Editing a nanobody against a Rhodanobacter ASCH domain protein

The starting design was a 122-residue nanobody that sat against its target mainly through CDR2 and CDR3. The target was an ASCH domain-containing protein from an unclassified Rhodanobacter, possibly just one domain of it. All structures and outcomes here are computational predictions, and none came from an assay.

Target sequence: MSTKSARIDYLAAALSAQFPARSVTRTFRMHTERPDSELEPGLFTVLGNGVADYPYEHSDYGPGLDAPAQTELGALRLIVTGQIKLAEGTEGAQVEAAEFDMLADLEAFANAAIGDDKLVTLRLLNARQSAQLDAPYGWIHTEWLLPLLEE

Starting nanobody: QVQLAESGGGLVQAGGSLRLSCAASGRTSGLYSMGWFRQAPGKERDFVAGIKLSNGSTYYADSVKGRFTITRDNYKNTLYLQMDSLKPEDTAVYYCKGYILIDGGIRARRVWGQGTLVTVSS

Residues are numbered sequentially along each chain, not by an antibody scheme. The binder's K52, T58, Y59 and framework F47 met the target's helical stretch from A110 to G115, while its Y32 rested on target T121. In CDR3, I106 and A108 made backbone hydrogen bonds with the target's C-terminal tail. K97, R107, R109 and R110 formed salt bridges among the target's D117, E150 and E151, and Y99 hydrogen-bonded to target D117 while lying against V120 and L149.

Each candidate carried edits to the binder and was compared with the parent sequence, meaning the best design up to that point.

The first candidate, Y32V, reduced predicted binding. The CDR1 tyrosine had rested on target T121, and with valine the complex could not be modelled reliably. A short, branched side chain may not reach the surface that a ring covers. The edit was dropped.

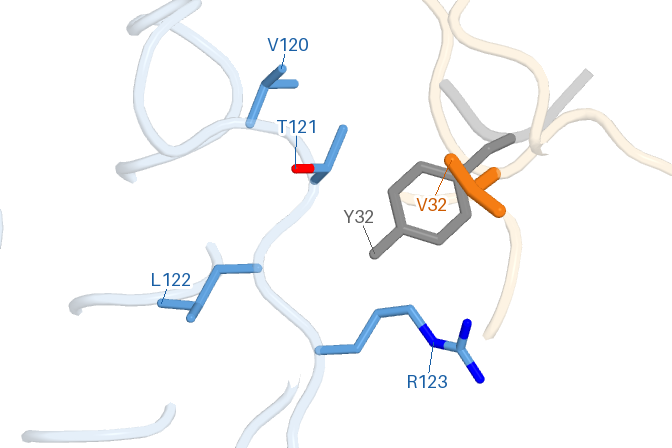
Y32V beside target V120, T121, L122 and R123, with the old side chain gray, the new one orange and target residues blue. Throughout, dashed lines are the polar contacts of just the one model drawn; the text goes by what most predictions agree on, which may be fewer bonds.

S33F+I51N was expected to hurt, and was discarded. S33 in CDR1 had grazed target I114 and V120, and I51 in CDR2 had grazed I114. The new pose was uncertain, so neither crowding by phenylalanine nor the loss of a hydrophobic isoleucine could be established as the cause.

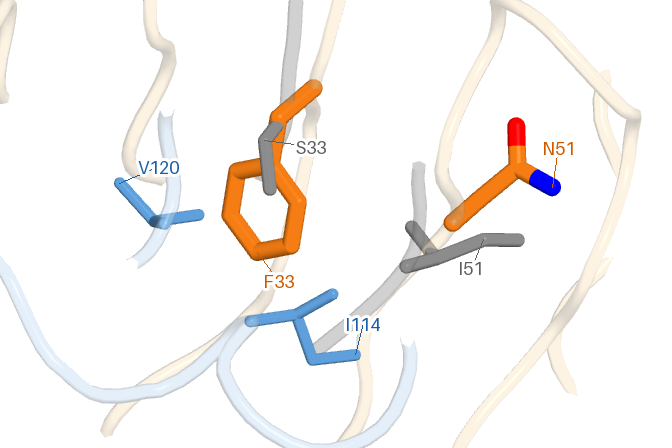
S33F+I51N with target I114 and V120.

S33A improved predicted binding and entered the parent sequence. Alanine made no consistent contact where serine had brushed target I114 and V120, so the contacts did not explain the gain. Removing a hydroxyl beside these greasy side chains may have been favorable.

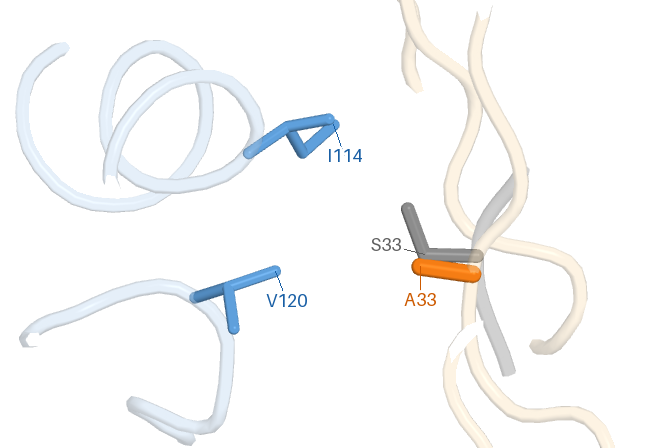
S33A with target I114 and V120.

Y32V+D103G was predicted to destabilize the complex. Valine lost the tyrosine's contact with target T121 and its hydrogen bond to the L122 backbone. In CDR3, glycine removed a negative charge near target E150, and the binder gained contacts from L101 to target P147 and from R107 to the target's E72 backbone. The pair was rejected, with Y32V the likelier cause given its earlier result alone.

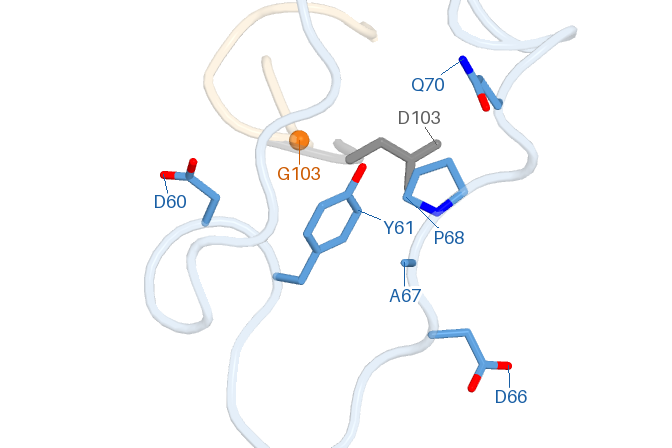
D103G with target D60, Y61, D66, A67, P68 and Q70.

With S29F+I100V+R110A, predicted binding was essentially unchanged, and the parent sequence stayed. Positions 29 and 100 had no stable target contact before or after. A110 in the binder gave up the salt bridge to target D117 but still touched L149 and bonded to the E150 backbone. Binder I106 lost its backbone bond to target L148, while K97 gained a salt bridge to target E151, perhaps offsetting the losses.

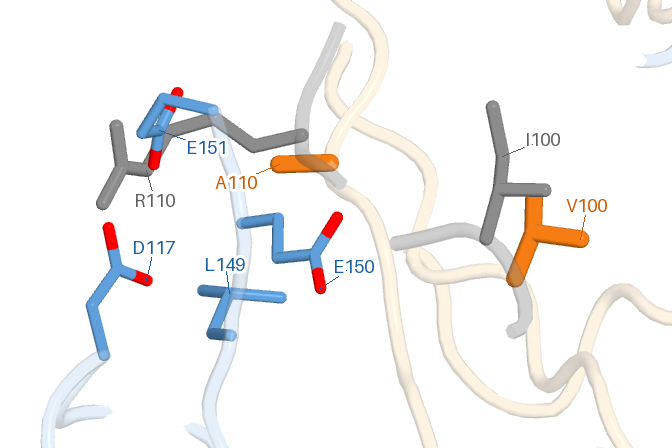
R110A and I100V, with target D117, L149, E150 and E151.

Y32F+R109G was expected to help, and both edits were carried forward. Phenylalanine lost the hydrogen bond to target L122 but lay against both V120 and T121. Set beside the valine results, this suggested that the ring mattered more than the hydroxyl. The pose shifted, bringing binder A33 against target I114 and moving K52's hydrogen bond from the target's A110 backbone to that of V120. Binder positions 107 and 109 both lost their salt bridges to target E150, so those pairings appeared dispensable.

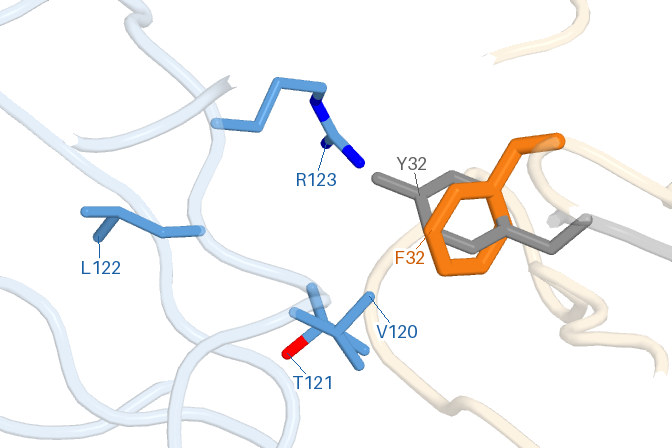
Y32F with target V120, T121, L122 and R123.

Predicted binding was reduced by I100V+G105S, which was not kept. Position 100 stayed clear of the target, and S105 skimmed target R123, L145 and P147 just as glycine had. Elsewhere, binder Y99 lost a hydrogen bond to the target's I114 backbone, and D103 lost its hold on target S59. Replacing glycine may have restricted the shape of CDR3, though that edit was not tested alone.

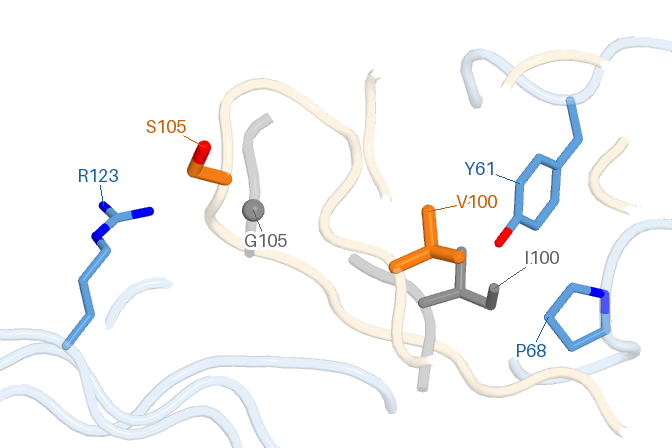
G105S and I100V, with target Y61, P68 and R123.

K97Y+R110I was predicted to destabilize the complex severely and was dropped. Both original CDR3 residues had formed salt bridges with target D117, and without them no dependable pose emerged. Since R110A had been tolerated in a candidate that kept K97, the damage plausibly came from losing K97 or from leaving the target aspartate with no positive partner.

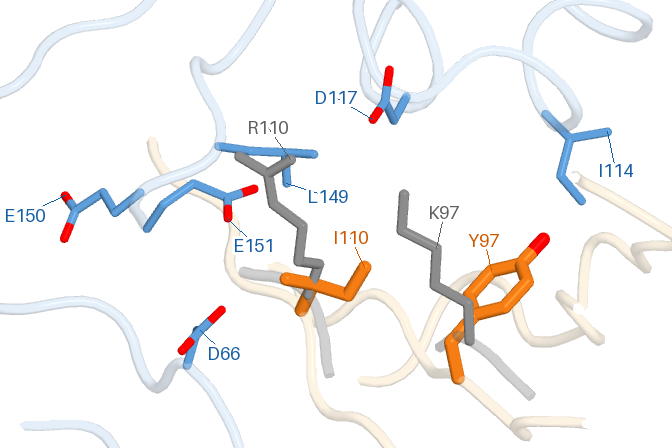
R110I and K97Y, with target D66, I114, D117, L149, E150 and E151.

R27M+Y59W was expected to hurt and went no further. Methionine lost the faint contact between CDR1 and target D60. In CDR2, tryptophan still covered target A112 and I114 but lost tyrosine's contact and hydrogen bond with N111, and binder K52 let go of the target's V120 backbone. The larger ring may have fitted the helix less well.

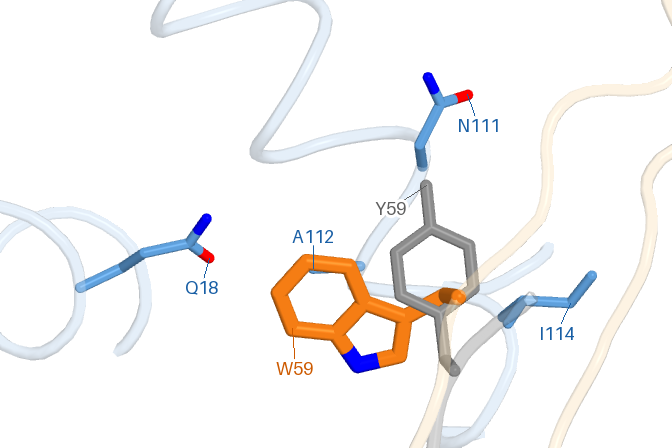
Y59W with target Q18, N111, A112 and I114.

K52R+D103G+G109K was predicted to stabilize the complex and became the parent sequence. Lysine 52 had bonded to the target's V120 backbone, whereas arginine, with its broad guanidinium group, reached the backbones of both A110 and V120 while staying against I114. G103 gave up hydrogen bonds to target S59 and D60 but removed a like charge near D60. K109 only brushed target L149 and E150. As the pose shifted, binder T58 gained a backbone hydrogen bond to target N111. No single edit could be credited.

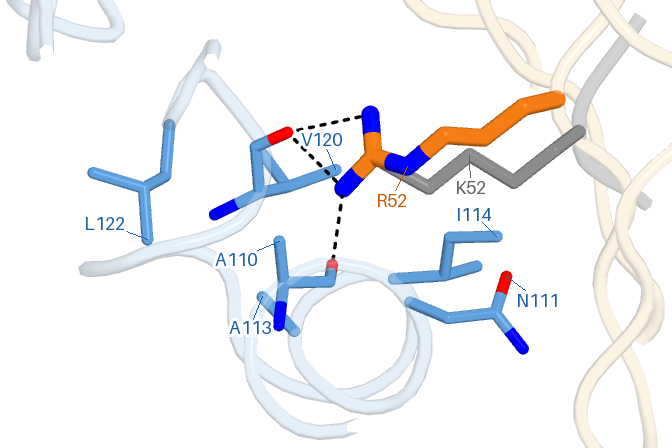
K52R with target A110, N111, A113, I114, V120 and L122.

With R52Q+S57K+R107T, predicted binding was sharply reduced, and the edits were rejected. Glutamine lost arginine's hydrogen bonds to target A110 and V120 and made only glancing contact. K57, like serine, just grazed target N111. T107 traded the salt bridge to target E150 for contact with L73 and a bond to the L148 backbone. The grip seemed to loosen at both the helix and the tail.

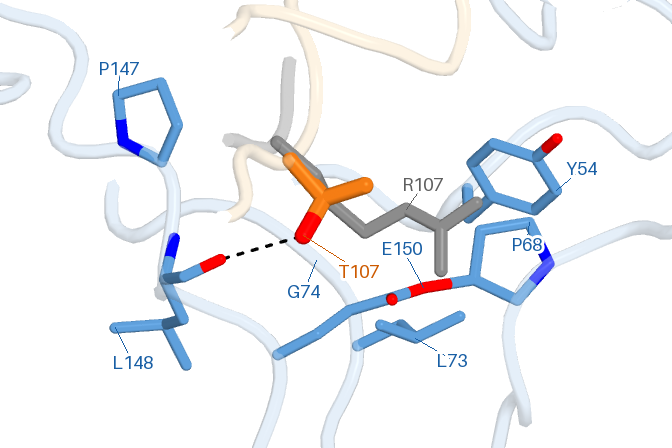
R107T with target Y54, P68, L73, G74, P147, L148 and E150, the old binder overlaid on the new pose.

S57A+I102E+G105D was expected to hurt badly and was set aside. The edited positions had only slight target contact before, and little or none after, but binder T58 lost its bond to target N111 and I106 left target A75. Adding carboxylates to CDR3 near an acidic target surface may have caused repulsion, and losing G105 may again have constrained the loop.

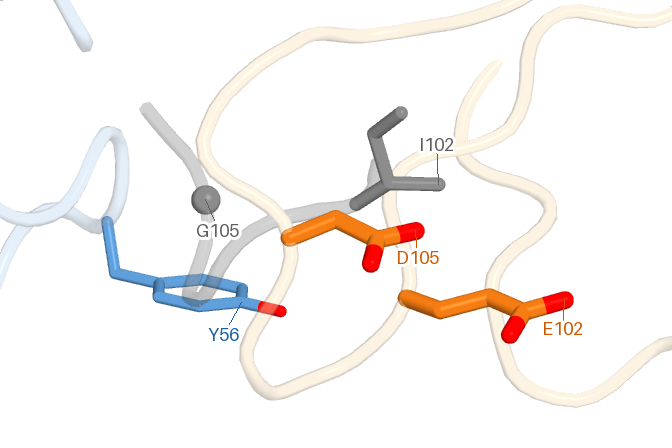
G105D and I102E, with target Y56, the old binder overlaid on the new pose.

S57G+I102Y+R110K left predicted binding about level, so the parent sequence was retained. G57 remained peripheral, and Y102 gained a hydrogen bond to target E150. K110 kept the salt bridge to target D117 and added one to E151, but lost arginine's bond to the E150 backbone. Binder A108 also lost its backbone bond to target L148, so gains and losses may have cancelled.

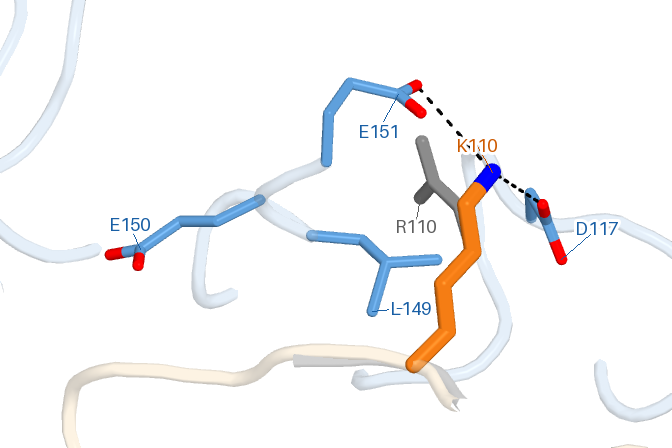
R110K with target D117, L149, E150 and E151, the old binder overlaid on the new pose.

T58S+Y99N+I102V greatly reduced predicted binding and was discarded. S58 preserved the backbone bond to target N111, and V102 touched target Y61. The clearest loss was at binder position 99, where asparagine still met target V120 but no longer reached D117 or L149. Tyrosine probably suited this spot because its ring covered hydrophobic side chains while its hydroxyl could bond to the aspartate.

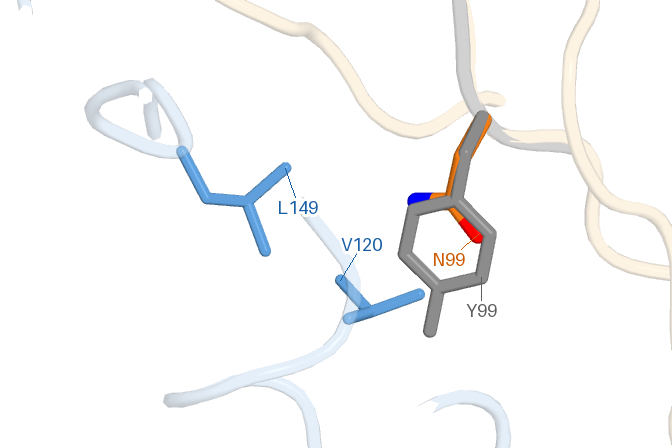
Y99N with target V120 and L149, the old binder overlaid on the new pose.

N55D+A108G improved predicted binding and was adopted. Position 55 in CDR2 had no lasting target contact with either side chain. G108 lost alanine's contact with target L149 but kept the backbone bonds to L148 and E150. The pose shifted, and binder L101 settled against target Y54, T121 and P147, although R52 lost its bond to target V120 and F32 moved off that residue. Glycine may have let CDR3 reseat, but the two edits were not separated.

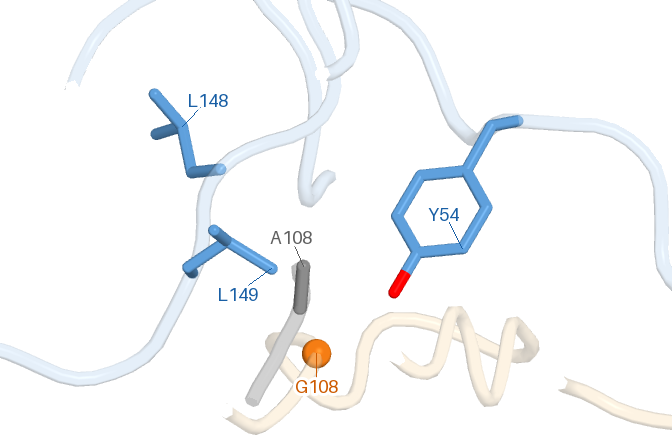
A108G with target Y54, L148 and L149, the old binder overlaid on the new pose.

That candidate was the best overall, with a confidently modelled interface and predicted binding far better than at the start. Its net edits were Y32F+S33A+K52R+N55D+D103G+A108G+R109K.

Final nanobody: QVQLAESGGGLVQAGGSLRLSCAASGRTSGLFAMGWFRQAPGKERDFVAGIRLSDGSTYYADSVKGRFTITRDNYKNTLYLQMDSLKPEDTAVYYCKGYILIGGGIRGKRVWGQGTLVTVSS

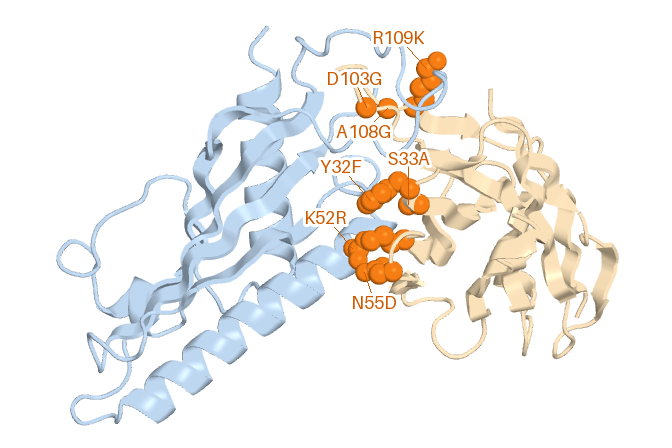
The whole final complex, with the target pale blue, the binder pale orange and side chains that differ from the start as orange spheres.

The predictions favored a binder that held the target's helix, D117 and tail together. At the helix, they favored a long, positive side chain at binder position 52, arginine in the best design, bonding to the target's A110 backbone. Binder Y59 lay along target N111 to G115, and position 58 bonded through its backbone. Nearby, the preference was for an aromatic ring at binder position 32 over target T121, and a small alanine at 33.

Around target D117, the predictions favored binder K97 and Y99, with arginine or lysine at 110, although alanine was tolerated there in one combination. The target's tail was held by backbone pairing at binder position 108, and L101 supplied hydrophobic contact with target Y54, T121 and P147. Glycines at binder positions 103, 105 and 108 accompanied the best fit, and the first two bonded through their backbones to target Y54 and D53.

The predictions argued against valine at binder position 32. With less certainty, because the edits came in groups, they also disfavored a bulky residue at 33, glutamine at 52, tryptophan at 59, shortening Y99, replacing G105, adding acidic residues to CDR3 and removing both positive partners of target D117.